# Design review: a minibinder against a primosomal protein

The target is a primosomal protein from Gammaproteobacteria, possibly one domain of it: MTKKQEKPSNPPSSEQPSLADAPKEVQLAVDLIYLLETHEIEPEIALSALEIVKNDLLAKLNQHK

The starting design is a 93-residue minibinder: SIRRPIRIMRTVFRRFAGYIRGHLAAGDYRLAGAFASRLVLYSVRRLRAMRATPGFSDANERALRSIFQDMIRFFQEQGGFDREIAALRRALA

Modelled complex:
Amino acid sequence: MTKKQEKPSNPPSSEQPSLADAPKEVQLAVDLIYLLETHEIEPEIALSALEIVKNDLLAKLNQHK
Amino acid sequence: SIRRPIRIMRTVFRRFAGYIRGHLAAGDYRLAGAFASRLVLYSVRRLRAMRATPGFSDANERALRSIFQDMIRFFQEQGGFDREIAALRRALA
């Protein structure tokens, strides 16, 4: 019901090994963003490429039925 | 050559700094931390790789140290990134 993000009582979680604590999908997303920034990919191009990746993954998930 | 990777490093830093600020402002502390940790990990890795590259110069070292000092100042301004600051300082040592 209630989300507890209104007033953090603690410093940002990065004071701990926050990468090890982040969910795998968050860690992967940050790595993908780093890759896109490193190669200077335009956001519109990146979005188009990610749609292709999404559709491929959906197809893979359907194969396991 | 080393000049383009150094320029890209500064561009990536500016972009990641924006993401970190935005997530901190939104209260997404785990996400801000993930961006910060990856920025530091990959920056240290790039520094080490560049130092090992034939033709790496004193000017290249000065440029990389300047970027790392800017990262340290950025993390100091945010607060709560002591581990990231320590890792950047260790890499410069």

The site is mostly helical. Target Leu19, Val26, Val30, Ile33 and Tyr34 form a largely hydrophobic surface, accompanied by polar Gln27 and Thr38 and acidic Asp31, Glu37 and Glu40. Binder helix 1 covers the stretch from target Ile33 to Glu40, while helix 2 meets target Leu19 and the surface from Val30 to Tyr34.

All structures and binding outcomes here are predicted by a model, and none is measured. Each candidate is compared with the parent sequence, the best design up to that point.

## 1. G33Y and R46Y

With G33Y and R46Y, the design is less likely to bind, by the model, and the parent sequence stands. Both positions lie on binder helix 2, where Gly33 grazes target Ser18 and binder Arg46 grazes target Tyr34 and Thr38. The new rings may crowd these margins, but the model cannot place the candidate reliably, so the cause is uncertain.

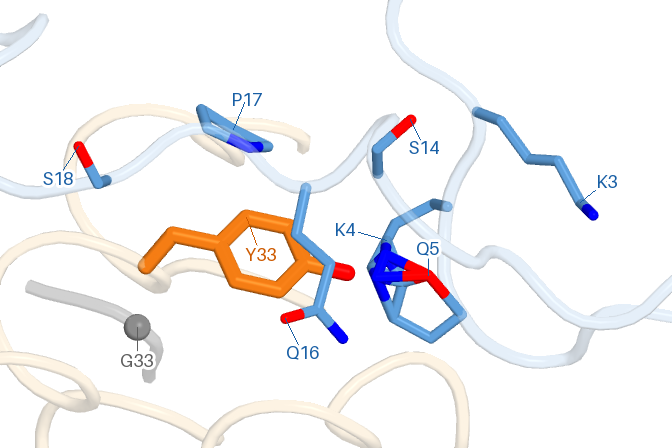
G33Y with target Gln16, Pro17 and Ser18, showing the old residue in gray, the new side chain in orange and target residues in blue. Throughout, dashed lines are the polar contacts of just the one model drawn; the description keeps to bonds found in a majority of the models.

## 2. V12K and R30Q

The model rates V12K with R30Q as less likely to bind, so neither is kept. Binder Val12, on helix 1, nestles against target Tyr34, Glu37 and Thr38, whereas binder Arg30, on helix 2, only brushes target Asp21. No dependable complex emerges. A long, charged lysine plausibly fits poorly where the compact valine sits.

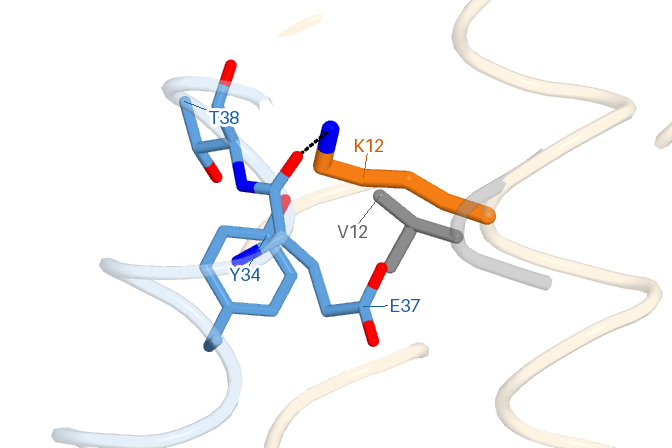
V12K beside target Tyr34, Glu37 and Thr38.

## 3. V12K and Y19H

Pairing V12K with Y19H also lowers the predicted chance of binding, and both are dropped. Binder Tyr19, on helix 1, rests on target Ile33 and hydrogen-bonds to target Glu37. The shorter histidine might not reach both, though the candidate's placement is too uncertain to tell. Suspicion falls on the repeated lysine, without isolating it.

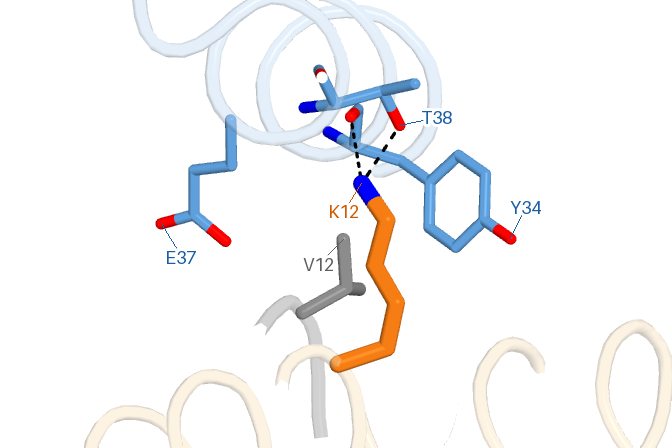
The V12K edit with target Tyr34, Glu37 and Thr38.

## 4. R4N and R30Q

R4N and R30Q leave the design about as likely to bind, by the model, and the parent sequence is retained. On binder helix 1, Arg4 forms a salt bridge with target Glu40, while its asparagine replacement finds no lasting partner. Binder Gln30 trades a glancing contact with target Asp21 for packing against target Ala22 and Pro23. Either the loss and gain cancel, or neither matters much.

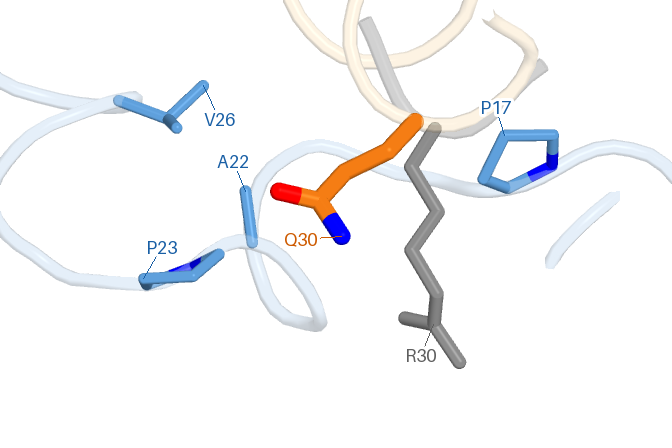
R30Q near target Ala22, Pro23 and Val26, with the old binder laid onto the new pose.

## 5. Y19R and R38K

The candidate carrying Y19R and R38K is more likely to bind, by the model, and becomes the parent sequence. Binder Arg19 still lies against target Ile33 and replaces the hydrogen bond to target Glu37 with a salt bridge. On helix 2, binder Lys38 preserves arginine's packing against target Leu19, Val30 and Asp31, including the salt bridge to that aspartate. Binder Phe16 also gains contact with target Val30.

The added charge pair is a plausible explanation, since arginine offers both a hydrocarbon stem and a positive tip, but either edit could contribute.

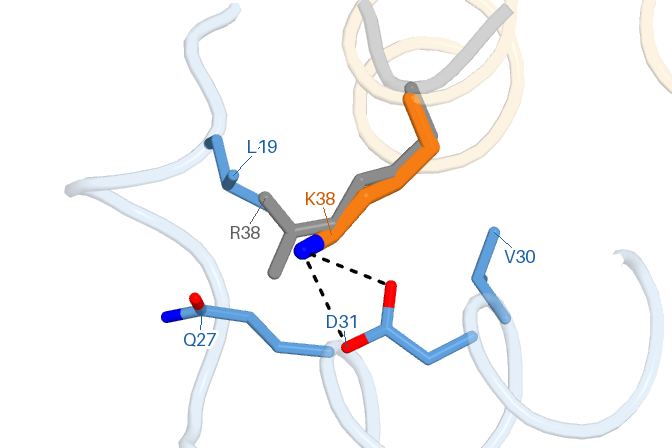
R38K among target Leu19, Gln27, Val30 and Asp31.

## 6. A34V and R46D

A34V and R46D together raise the modelled likelihood of binding, and both are carried forward. On binder helix 2, Ala34 only skims target Ala22, Val26 and Val30. The larger valine settles against target Leu19, Val26 and Val30, apparently filling hydrophobic space. Binder Asp46 accepts a hydrogen bond from target Tyr34, which arginine merely brushes, and binder Lys38 adds contact with target Gln27. Each edit gains an interaction, so neither can take sole credit.

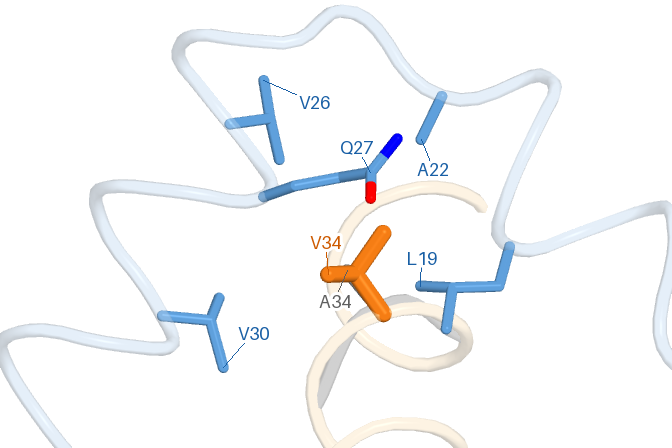
A34V with target Leu19, Val26 and Val30, the old binder superimposed on the new pose.

## 7. V12N and F35V

Binding is predicted to be less likely with V12N and F35V, and the parent sequence stays. Binder Asn12 keeps contact with target Tyr34 and hydrogen-bonds to target Thr38, but loses valine's broader packing. On helix 2, binder Phe35 covers target Val30 and Ile33, whereas valine scarcely reaches the former. Binder Arg15 also loses its salt bridge to target Glu37, and binder Phe16 loses target Ile33. The new hydrogen bond seems insufficient to offset a looser interface.

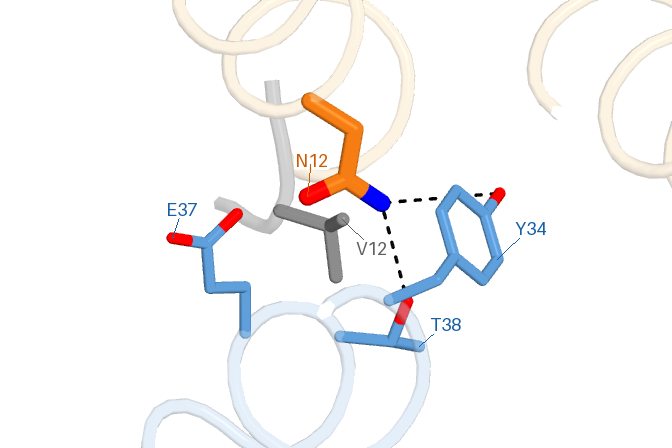
V12N next to target Tyr34, Glu37 and Thr38.

## 8. S37P and Y42I

By the model, S37P with Y42I is far less likely to bind, and the pair is set aside. Binder Ser37 sits against target Leu19, while binder Tyr42 hydrogen-bonds to target Asp31 and leans on target Tyr34. The candidate has no trustworthy bound arrangement. Proline may distort binder helix 2, which holds both positions, and isoleucine lacks tyrosine's ring and hydroxyl.

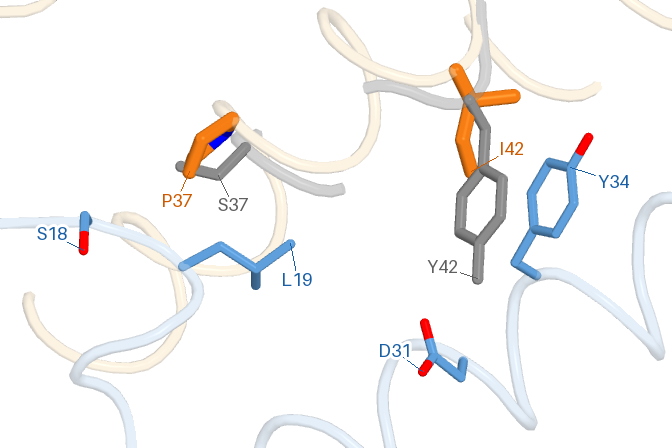
Y42I and S37P with target Ser18, Leu19, Asp31 and Tyr34.

## 9. R15E and F35I

R15E and F35I make binding less likely in the model and are not adopted. On helix 1, binder Glu15 still touches target Glu37, but puts a negative charge where arginine supplies a salt bridge. Binder Ile35 holds target Val30 and gives up target Ile33. Repulsion is the readiest explanation, though reduced packing may add to it.

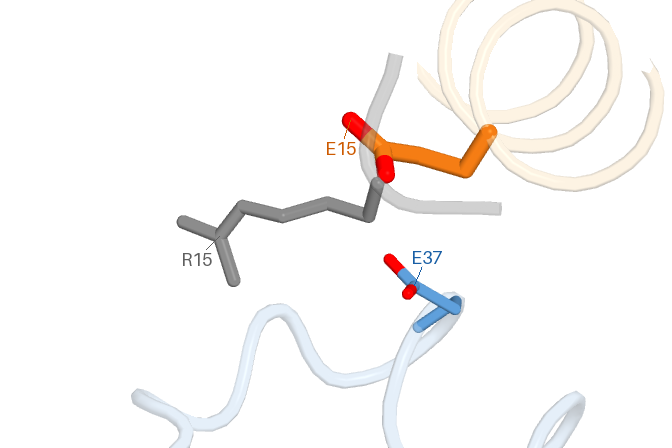
R15E beside target Glu37.

## 10. F16Y and K38R

The predicted chance of binding falls sharply with F16Y and K38R, leaving the parent sequence in place. On helix 1, binder Tyr16 retains packing against target Val30, Ile33 and Tyr34 and adds hydrogen bonding to the target backbone. Binder Arg38 keeps the salt bridge to target Asp31 and hydrogen-bonds to target Gln27, but loses target Leu19. The binder shifts, suggesting that the extra polar contacts come at the expense of overall fit.

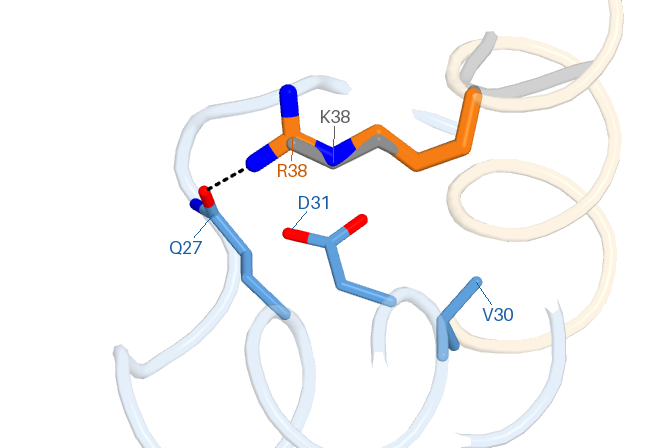
K38R with target Gln27, Val30 and Asp31, the old binder overlaid on the new pose.

## 11. R19L and F35Y

With R19L and F35Y, the model finds binding far less likely, and neither edit is retained. Binder Leu19 cannot form arginine's salt bridge to target Glu37 and only grazes target Ile33. Binder Tyr35 still covers target Val30 and Ile33, but the binder moves and its Phe16 loses target Ile33. The missing charge, the added hydroxyl near a hydrophobic surface, or both may be responsible.

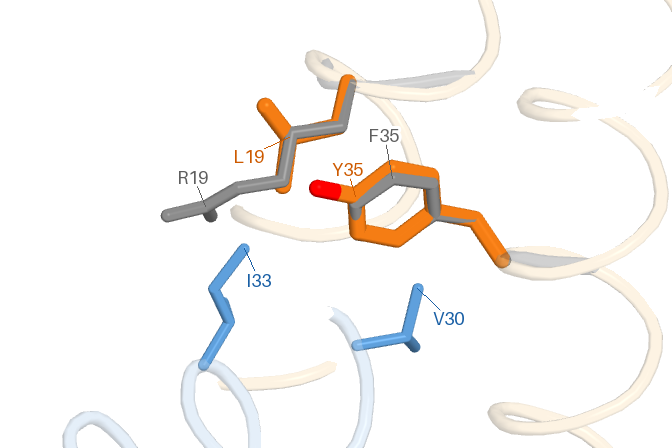
F35Y and R19L near target Val30 and Ile33, with the old binder laid onto the new pose.

## 12. R15K and R19A

R15K with R19A is less likely to bind, by the model, so the parent sequence holds. Binder Lys15 preserves the salt bridge to target Glu37, while binder Ala19 makes no persistent contact. In the altered pose, binder Arg45 hydrogen-bonds to target Tyr34 and binder Phe16 loses target Ile33. This is consistent with target Glu37 favoring positive partners at both edited positions.

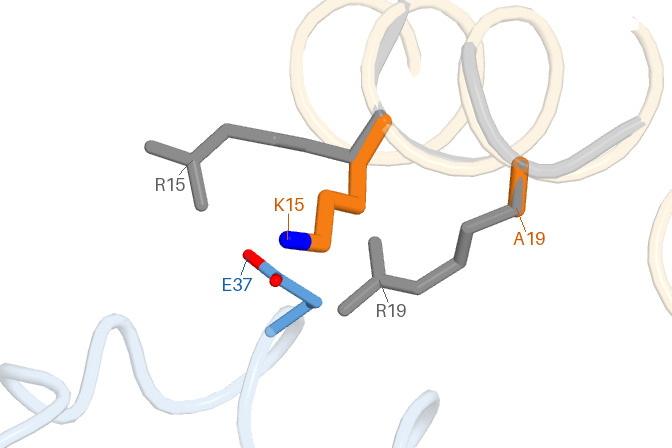
R15K and R19A with target Glu37, the old binder superimposed on the new pose.

## 13. F35L and D46L

F35L and D46L greatly reduce the modelled likelihood of binding and are discarded. In the parent sequence, binder Phe35 covers target Val30 and Ile33, and binder Asp46 hydrogen-bonds to target Tyr34. A leucine side chain cannot make that bond, but without a reliable complex the new contacts are unknown.

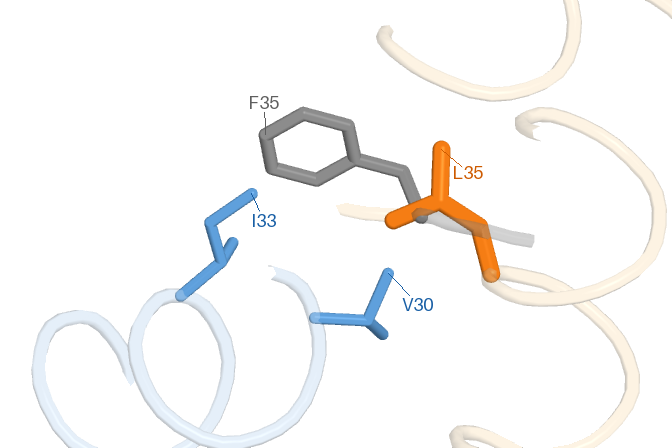
F35L beside target Val30 and Ile33.

## 14. V12N and D46L

Combining V12N with D46L makes the design far less likely to bind, by the model, and the parent sequence is unchanged. Again no convincing pose appears. The edits put a polar group into binder Val12's seat against target Tyr34, Glu37 and Thr38, and remove binder Asp46's hydrogen-bonding group. Both candidates containing D46L fare very poorly, which hints that the aspartate matters.

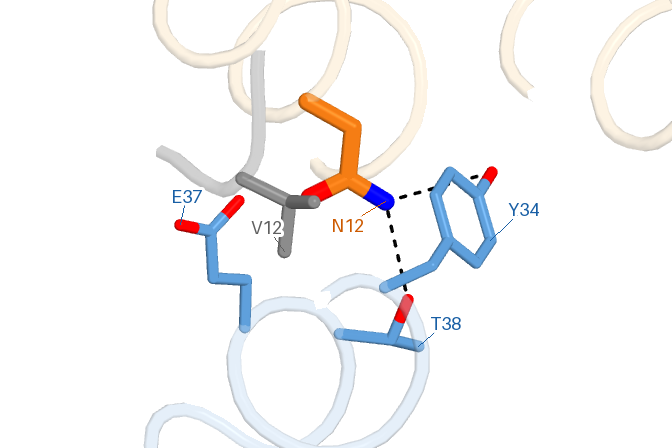
V12N with target Tyr34, Glu37 and Thr38.

## 15. R30I and F35H

The model judges R30I with F35H more likely to bind, making this candidate the parent sequence. Binder Arg30 rests against target Pro23, whereas isoleucine lightly touches target Ala22, Pro23 and Val26. Binder His35 keeps target Val30 but loses target Ile33. These contacts do not explain the gain, although they show that position 35 need not reach both residues.

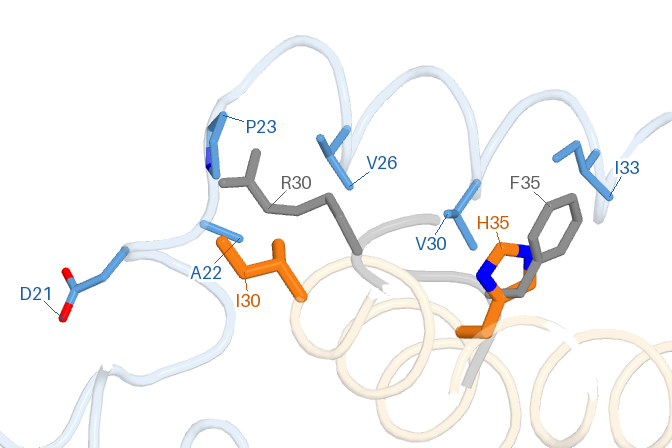
F35H and R30I with target Ala22, Pro23, Val26, Val30 and Ile33.

## 16. F16W and R83E

F16W and R83E lower the predicted likelihood of binding and are left out. Binder Trp16 keeps the packing against target Val30, Ile33 and Tyr34 and adds a hydrogen bond to target Glu37. However, the binder shifts, and its Val12, Arg15 and Arg19 lose packing against target Thr38, Glu37 and Ile33, respectively. Binder position 83, on helix 4, has no stable target contact before or after. The larger ring is the likelier cause, though the charge reversal could act indirectly.

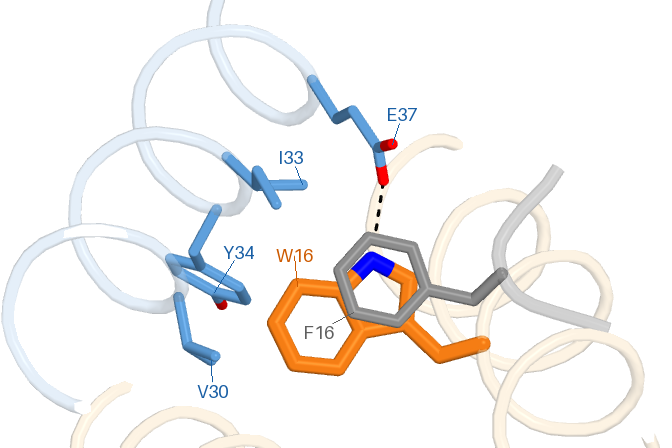
F16W among target Val30, Ile33, Tyr34 and Glu37.

## 17. I30Y and F81W

With I30Y and F81W, binding is far less likely by the model, and the parent sequence remains. Binder Tyr30 exchanges isoleucine's light contacts for packing against target Pro17 and Ala22, and the pose changes. Binder position 81 lies in a loop and has no consistent target contact with either side chain. Tyrosine may pull the binder out of position, or tryptophan may disturb its fold.

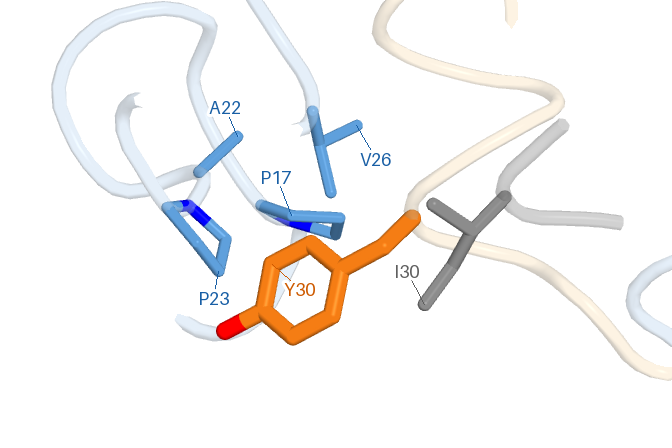
I30Y near target Pro17, Ala22, Pro23 and Val26.

## The resulting design

Candidate 15 is the best overall, carrying Y19R, R30I, A34V, F35H, R38K and R46D. By the model, it is far more likely to bind than the starting design, and its interface is predicted with confidence.

Its sequence is: SIRRPIRIMRTVFRRFAGRIRGHLAAGDYILAGVHASKLVLYSVRDLRAMRATPGFSDANERALRSIFQDMIRFFQEQGGFDREIAALRRALA

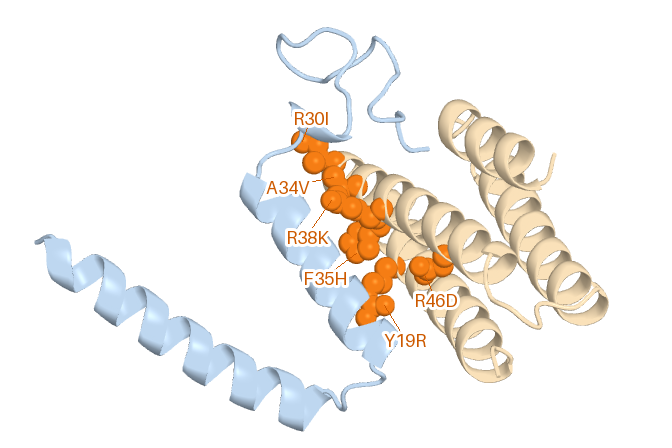
The whole final complex, with the target in pale blue, the binder in pale orange and side chains that differ from the start as orange spheres.

## What this target wants from a binder

Because the edits all come in pairs, preferences at single positions are inferences. On binder helix 1, the predictions favor a compact hydrophobic Val12 against target Tyr34 and Thr38, and binder Phe16 across target Val30, Ile33 and Tyr34. They also favor positive side chains at binder positions 15 and 19, both paired with target Glu37. Binder Ile8 and Arg4 cover the edge near target Glu40, where the salt bridge may be dispensable.

On binder helix 2, the predictions favor Val34 in the hydrophobic patch of target Leu19, Val26 and Val30, flanked by binder Leu31, His35 and Ser37. Histidine is supported only in combination with binder Ile30. Binder Lys38 and Tyr42 supply a charge and a hydrogen bond to target Asp31, while binder Asp46 provides an acceptor for target Tyr34.

The predictions disfavor candidates with lysine or asparagine at binder position 12, an acid at 15, larger rings at 16, or leucine or alanine at 19. The same holds for tyrosine at 30, aliphatic residues or tyrosine at 35, proline at 37 paired with isoleucine at 42, and leucine at 46. Across the series, they favor preserving the pose and its charge pairs over adding hydrogen bonds that come with a displaced binder.